Target, a bacterial addiction module toxin of the HicA family: MKLPRDVSGRDLVKALCRDWGYRQVHQVGSHIILQTDTPQSHRISIPDHSRLRLGTFSAILRAVAQAKRVSKDDLLRSL

Starting binder, a nanobody (VHH): QVQLVESGGGVVQPGRSLRLSCAASGFVSSITIMGWYRQAPGKQRELVARIVIRIGSINYADSVKGRFTISRDNSKNTMYLQMNSLKPEDTAVYYCAANDVDDSGIVTIHWGQGTQVTVSS

Backbone model:
Amino acid sequence: MKLPRDVSGRDLVKALCRDWGYRQVHQVGSHIILQTDTPQSHRISIPDHSRLRLGTFSAILRAVAQAKRVSKDDLLRSL
Amino acid sequence: QVQLVESGGGVVQPGRSLRLSCAASGFVSSITIMGWYRQAPGKQRELVARIVIRIGSINYADSVKGRFTISRDNSKNTMYLQMNSLKPEDTAVYYCAANDVDDSGIVTIHWGQGTQVTVSS
Repeated sequence: MKLPRDVSGRDLVKALCRDWGYRQVHQVGSHIILQTDTPQSHRISIPDHSRLRLGTFSAILRAVAQAKRVSKDDLLRSL
Repeated sequence: QVQLVESGGGVVQPGRSLRLSCAASGFVSSITIMGWYRQAPGKQRELVARIVIRIGSINYADSVKGRFTISRDNSKNTMYLQMNSLKPEDTAVYYCAANDVDDSGIVTIHWGQGTQVTVSS
């Protein structure tokens, strides 16, 4: 499945918090820091950009998929 | 405020089945994730099964795949865990959990009081 090219950092943050159990714990400059405690503790940094670079977006999806033990397709359906 | 009530726990022999229920009440329209966790004595609470409500994504712990089935009845705001082929290793307090997201995007996790499941011969 091809990655969408126009996902903003804030759209990704919203989806991760809404559907995947993350909460915002900090913002460090242009990066929003999310934390989840389930199934295990995981912290991830999301650039607050109007359009995420595809490499950054793909890496975030891979990290979240691993942490939540779900497919990237499920994550994309949340967006 | 969301309230969660578990039921269905008990003492059973290995190989038997139990069905847990979790009834959600209060402001349930903002619940985005529901799931079951368990905690055995001396161990950390662990995820057993989870449903992402908006998209229907279901995830199970490896130790329960093929034996446990999570489901939900939207009309009753009730989640179930069907536990088949129970093993002594499944002995734990089982907790229902729900993620609640408010208008501001703030996430609160609600927990039930827990129901004991004991599997012994």

The site on the target combines helical residues (Lys14, Cys17, Arg18, Asp19, Lys68, Asp74, Arg77 and Ser78), loop residues (Trp20 to Tyr22, Thr38 to Gln40, Arg69 and Val70) and Arg23 on a strand. The binder meets it with the loops CDR1, CDR2 and CDR3 and part of its framework. Numbering runs sequentially along each chain and follows no antibody scheme. All structures and binding effects described here are computed, not measured.

## Step 1: S57Y

One would expect the S57Y variant to bind the target more weakly than the starting design. In the binder's CDR2, Ser57 lies against target Asp74 and hydrogen-bonds to it. A tyrosine ring may be too large for that close approach, although the variant cannot be placed reliably enough to tell. The starting design remains the running best.

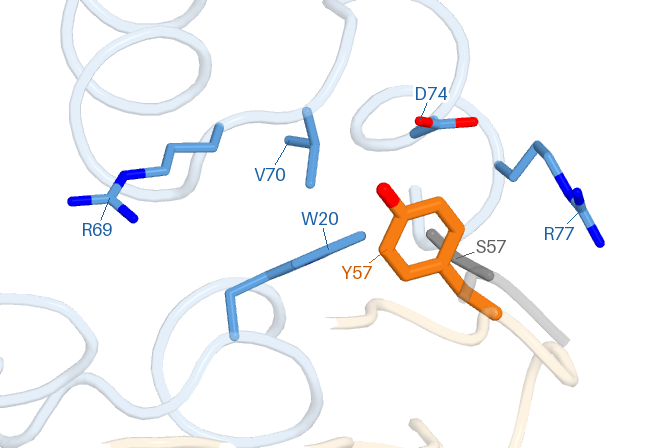
S57Y near target Trp20, Val70 and Asp74, with the old side chain gray, the new one orange and target residues blue. Throughout, dashed lines are the polar contacts of just the one model drawn; some don't hold up in repeat predictions, and the text doesn't count them.

## Step 2: R50M/N99P

With R50M/N99P, the modelled complex seems more loosely bound, and the pair is dropped. Arg50 in CDR2 hydrogen-bonds to the backbone of target Lys68, whereas methionine only rests against that residue. In CDR3, Asn99 grazes target Gly21 and proline grazes Thr38. New packing appears elsewhere, but binder Ile33 loses target Asp19 and Trp20. Either that loss or the missing hydrogen bond could contribute.

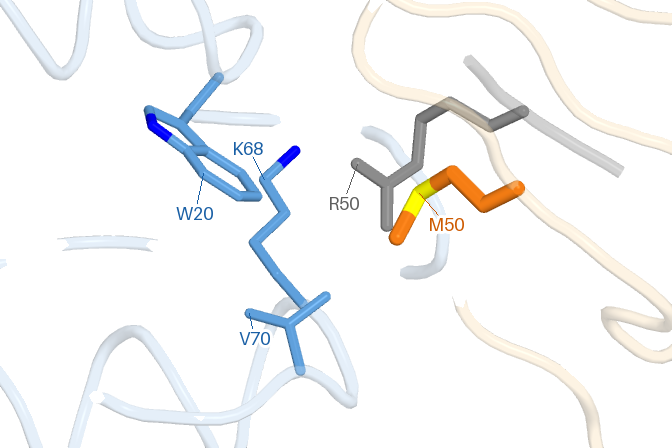
R50M beside target Trp20, Lys68 and Val70.

## Step 3: R54D/S57N

For R54D/S57N, predicted binding to the target is much lower. Arg54 in CDR2 forms a salt bridge with target Asp19 and a hydrogen bond to the Ser78 backbone, despite lying near the positive Arg18. Aspartate would probably repel Asp19, and asparagine may disturb the bond from binder position 57 to target Asp74. No dependable structure is available to check either idea.

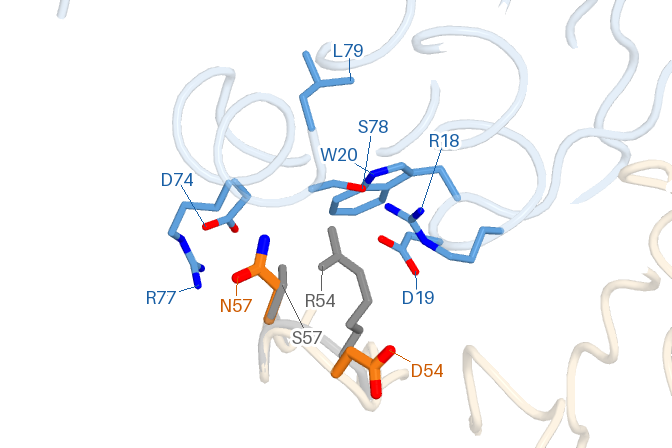
R54D/S57N laid onto the earlier design's pose, with target Arg18, Asp19, Asp74 and Ser78.

## Step 4: I33T/R54Y

The I33T/R54Y variant is expected to bind far more weakly than the running best. Ile33 in CDR1 sits against target Asp19 and Trp20, and threonine would offer them less nonpolar surface. Tyrosine lacks the charge behind the salt bridge of binder Arg54. Both explanations rest on the old contacts, since the variant's position is uncertain.

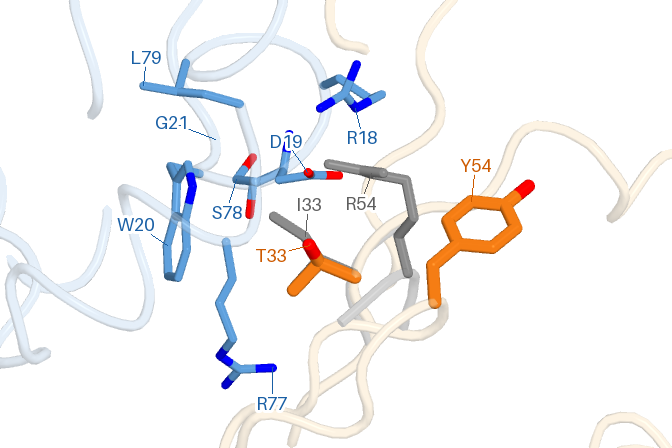
I33T/R54Y superimposed on the earlier design's pose, with target Asp19, Trp20 and Ser78.

## Step 5: V101F

With V101F, the computed complex seems more tightly bound. Val101 in CDR3 only just reaches target Cys17 and Arg18, while phenylalanine lies against both and extends to Lys14. Lysine and arginine have long hydrocarbon stems beneath their charged tips, and the ring probably gains by covering this part of the helix. The variant becomes the running best.

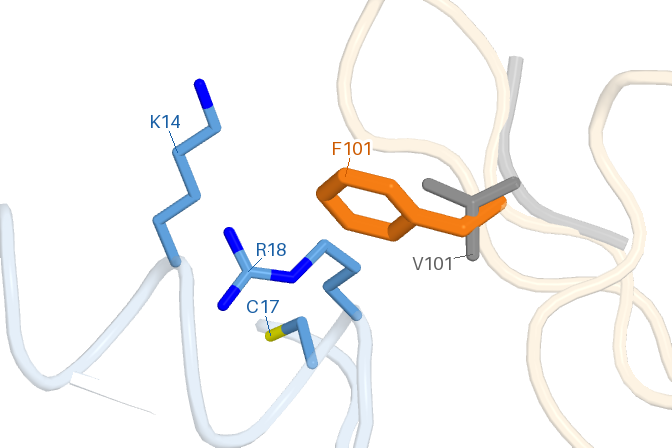
V101F beside target Lys14, Cys17 and Arg18.

## Step 6: S57D

For S57D, predicted binding is lower, so serine stays. The new aspartate touches target Trp20 and Asp74, but it replaces the hydrogen bond to Asp74 with a close approach of negative charges. Binder Arg50 also loses its bond to the target Lys68 backbone. Repulsion and lost hydrogen bonding plausibly outweigh the added packing.

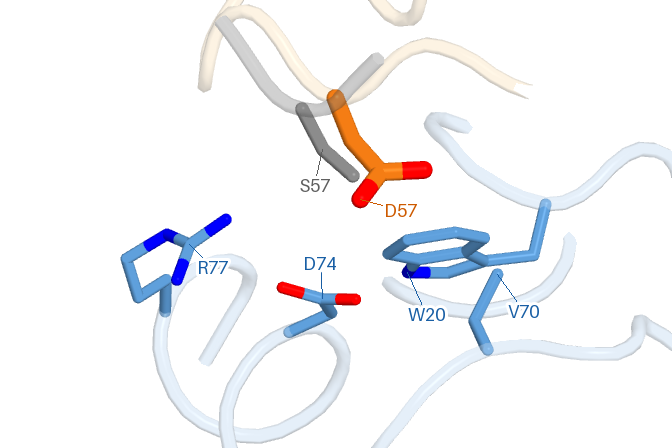
S57D among target Trp20, Val70, Asp74 and Arg77.

## Step 7: I33D/R54Y

One would expect I33D/R54Y to bind much more weakly than the running best. The new contacts cannot be assigned with confidence. Aspartate would bring a negative charge to where binder Ile33 meets target Asp19 and Trp20, just as tyrosine removes the positive partner of Asp19. Both changes seem poorly matched to that surface.

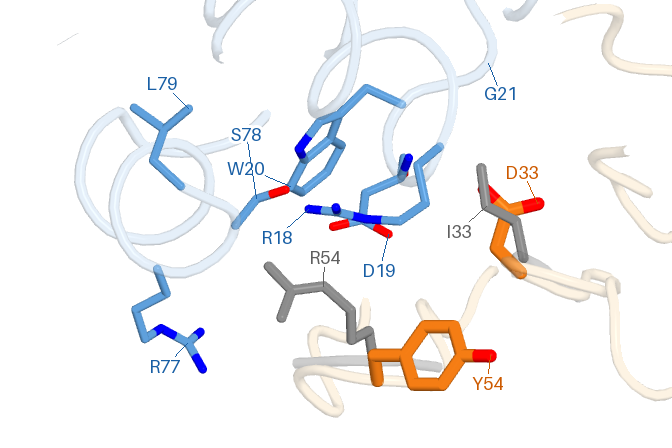
I33D/R54Y laid onto the earlier design's pose, with target Arg18, Asp19, Trp20 and Ser78.

## Step 8: T32E/F101Q

With T32E/F101Q, the complex is predicted to be far more loosely bound. Thr32 in CDR1 rests on target Arg18 and hydrogen-bonds to its backbone, and binder Phe101 covers the same helix. Glutamate might look a good partner for arginine, but its side chain cannot donate a hydrogen bond, and glutamine gives up the aromatic surface. The variant's geometry is unresolved, so these reasons are tentative.

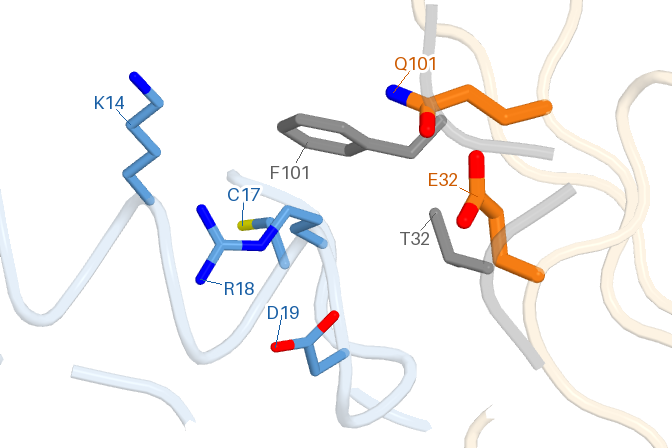
T32E/F101Q near target Lys14, Cys17, Arg18 and Asp19.

## Step 9: R54Q/I55D

For R54Q/I55D, computed binding is sharply lower. Ile55 in CDR2 contacts target Trp20, Asp74 and Arg77, and its backbone hydrogen-bonds to Arg77. No trustworthy arrangement emerges for the variant. It presumably suffers from losing the salt bridge to target Asp19, from placing an acid near Asp74, or from both.

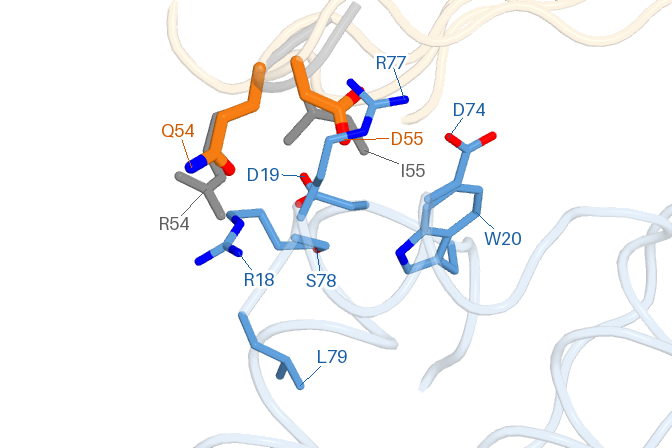
R54Q/I55D overlaid on the earlier design's pose, with target Asp19, Trp20, Asp74 and Arg77.

## Step 10: N59L/V107S

One would expect the N59L/V107S variant to bind more tightly than the running best. In CDR3, Ser107 keeps valine's contact with target Cys17 and adds a hydrogen bond to its backbone. In CDR2, Leu59 leans on target Arg69 in place of asparagine's bond to that backbone, and Arg50 loses its bond to target Lys68. The serine hydroxyl is a plausible source of the gain, but its effect is not isolated. Both substitutions are carried forward.

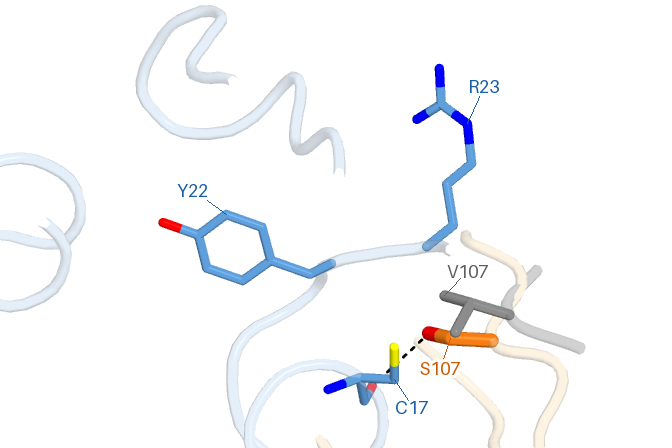
V107S beside target Cys17, Tyr22 and Arg23.

## Step 11: I55H/F101D

With I55H/F101D, the modelled complex seems much more loosely bound, and its arrangement is uncertain. In the running best, Ile55 lies against target Trp20, Arg77 and Ser78, and Phe101 against target Lys14, Cys17 and Arg18. A polar ring and a short acid probably make poor replacements for these nonpolar side chains, even though the acid would face basic residues.

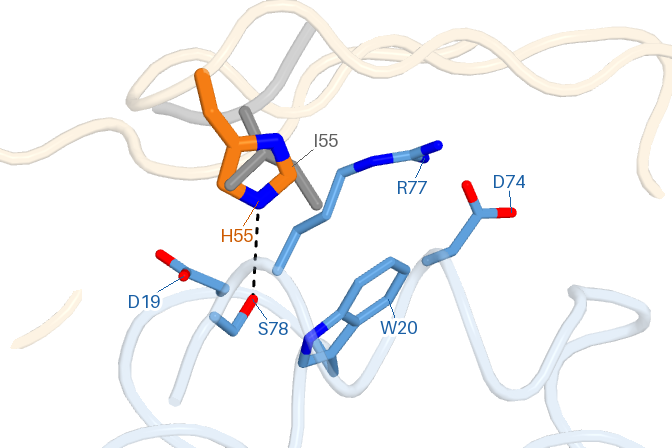
I55H among target Trp20, Asp74, Arg77 and Ser78.

## Step 12: I33A

For I33A, predicted binding is far lower. Alanine merely brushes target Asp19 and no longer reaches Trp20. Binder Leu59 gains contact with target Val70, and binder Asn99 bonds to the target Arg18 backbone, without making up the difference. Because this substitution comes alone, it suggests that nonpolar bulk at position 33 matters a great deal.

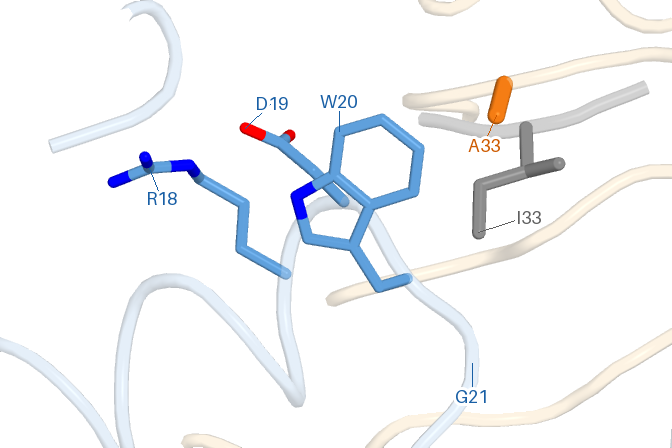
I33A near target Arg18, Asp19, Trp20 and Gly21.

## Step 13: R50K/L59M

The R50K/L59M variant is expected to bind much more weakly than the running best. Binder Arg50 only skims target Trp20 and Val70 at this stage, but lysine brings its positive charge close to target Lys68. Methionine trades leucine's contact with target Arg69 for Pro39 and Val70. Binder Ser107 also loses its packing and hydrogen bond with target Cys17, so these conservative substitutions may unsettle the wider interface.

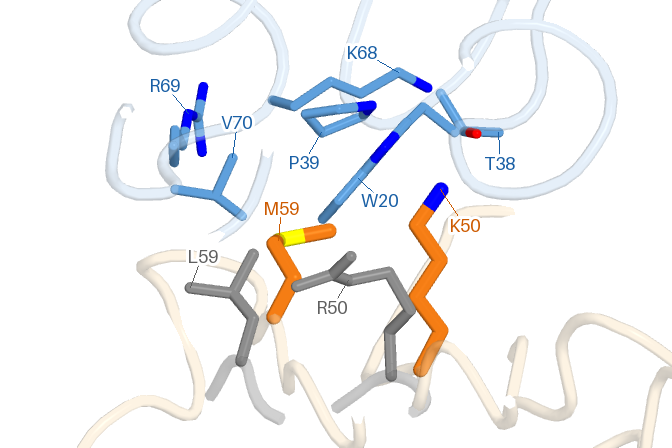
R50K/L59M with target Pro39, Lys68, Arg69 and Val70.

## Step 14: I33L/L59N

With I33L/L59N, the computed complex seems more tightly bound. Binder Leu33 keeps contact with target Trp20 but not Asp19, and the restored Asn59 sits against target Val70. Binder Arg50 regains its bond to the target Lys68 backbone, and framework Trp111 meets target Thr38. Meanwhile, binder Leu47 and Ile55 lose target Pro39 and Trp20, respectively. These mixed changes point to no clear cause. Both substitutions enter the running best.

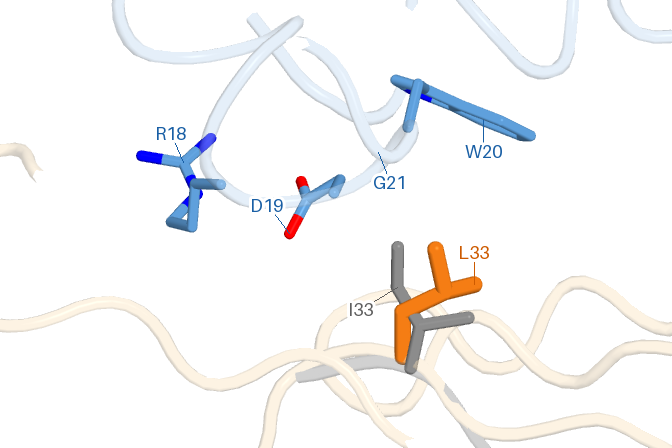
I33L beside target Arg18, Asp19, Trp20 and Gly21.

## Step 15: L33F/S57V

For L33F/S57V, predicted binding is lower, and the pair is not kept. Phenylalanine spreads across target Asp19, Trp20 and Gly21, and binder Asn99 gains bonds to the target backbone at Cys17 and Arg18. Valine touches target Asp74 but lacks the hydroxyl that serine uses to bond with it. That loss, or strain from the larger ring, may outweigh the new contacts.

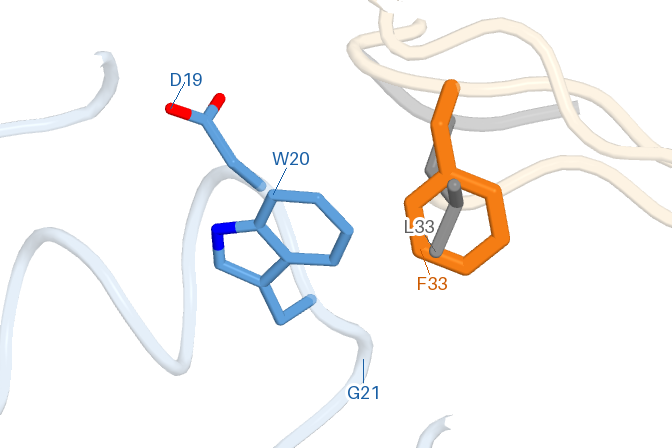
L33F beside target Asp19, Trp20 and Gly21.

## Step 16: L33K/S57T

One would expect L33K/S57T to bind far more weakly than the running best. Lysine puts a charge where binder Leu33 meets the ring of target Trp20. Threonine retains a hydroxyl, though its extra methyl group could hinder the bond to target Asp74. Without a reliable model of the complex, both remain conjectures.

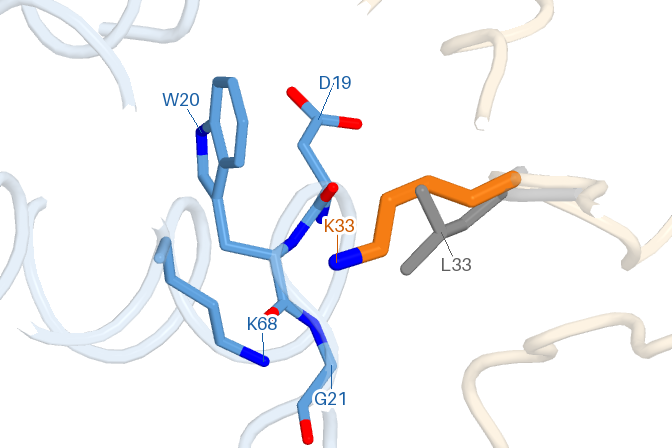
L33K laid onto the earlier design's pose, with target Asp19, Trp20, Gly21 and Lys68.

## Step 17: V52K

With V52K, the complex is predicted to be much more loosely bound. Val52 in CDR2 nestles against target Asp19 and Trp20. Lysine could in principle pair with that aspartate, yet the variant finds no convincing placement. The space probably suits a compact nonpolar side chain better than a long, charged one.

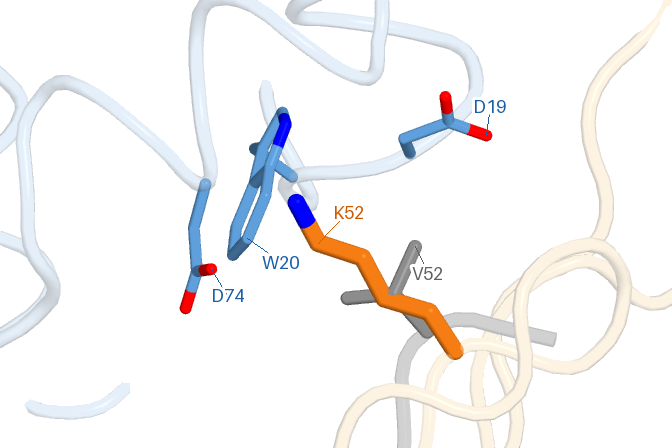
V52K superimposed on the earlier design's pose, with target Asp19, Trp20 and Asp74.

## Step 18: T32A/V52F

For T32A/V52F, computed binding is far lower, and the running best stands. Alanine loses threonine's hydrogen bond to the target Arg18 backbone and keeps only glancing contact. Phenylalanine meets target Trp20 and Val70, while binder Leu33 loses Trp20 and binder Arg50 comes near the like charge of target Lys68. The ring may displace its neighbours, but its effect cannot be separated from that of the lost bond.

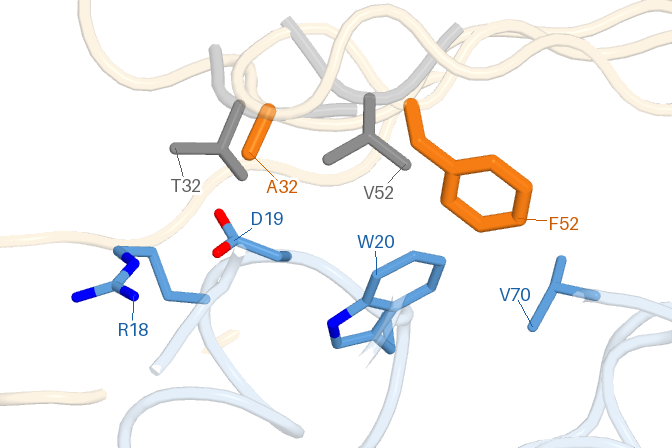
T32A/V52F with target Arg18, Asp19, Trp20 and Val70.

## The final design and the target's preferences

The best design overall differs from the start by I33L/V101F/V107S and is predicted to bind far more tightly, with a confidently modelled interface.

Final sequence: QVQLVESGGGVVQPGRSLRLSCAASGFVSSITLMGWYRQAPGKQRELVARIVIRIGSINYADSVKGRFTISRDNSKNTMYLQMNSLKPEDTAVYYCAANDFDDSGISTIHWGQGTQVTVSS

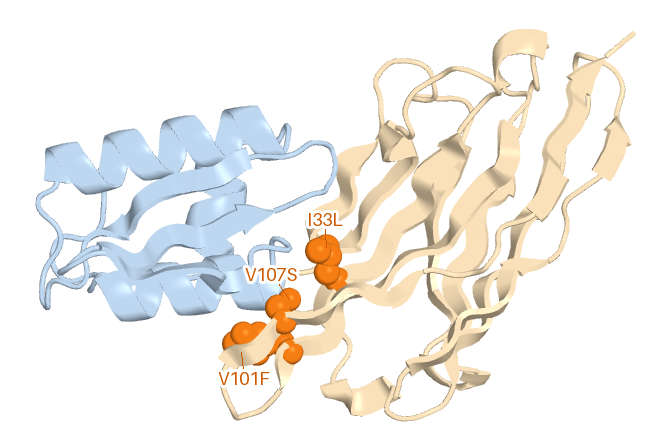
The whole final complex, with the target pale blue, the binder pale orange and the side chains that differ from the start as orange spheres.

The predictions favor aliphatic side chains around target Trp20, with leucine or isoleucine at binder position 33 and compact valine at 52, and with Ile55 nearby against target Arg77 and Ser78. They also favor phenylalanine at 101, covering target Lys14, Cys17 and Arg18. This is the only gain traced to a single substitution.

Around this packing, the favored design keeps Arg54 paired with target Asp19 and a small hydroxyl at 57 for target Asp74. Binder Thr32, Arg50 and Ser107 hydrogen-bond to the target backbone at Arg18, Lys68 and Cys17, respectively. The evidence for positions 32, 50, 54, 55 and 107 comes only from paired substitutions and is less certain.

The predictions argue against shrinking binder position 33 to alanine, placing lysine at 52, or putting tyrosine or an acid at 57. The paired substitutions add a caution against removing the positive charge at 54 or making positions 33, 55 and 101 polar, even where an opposite charge on the target lies close by.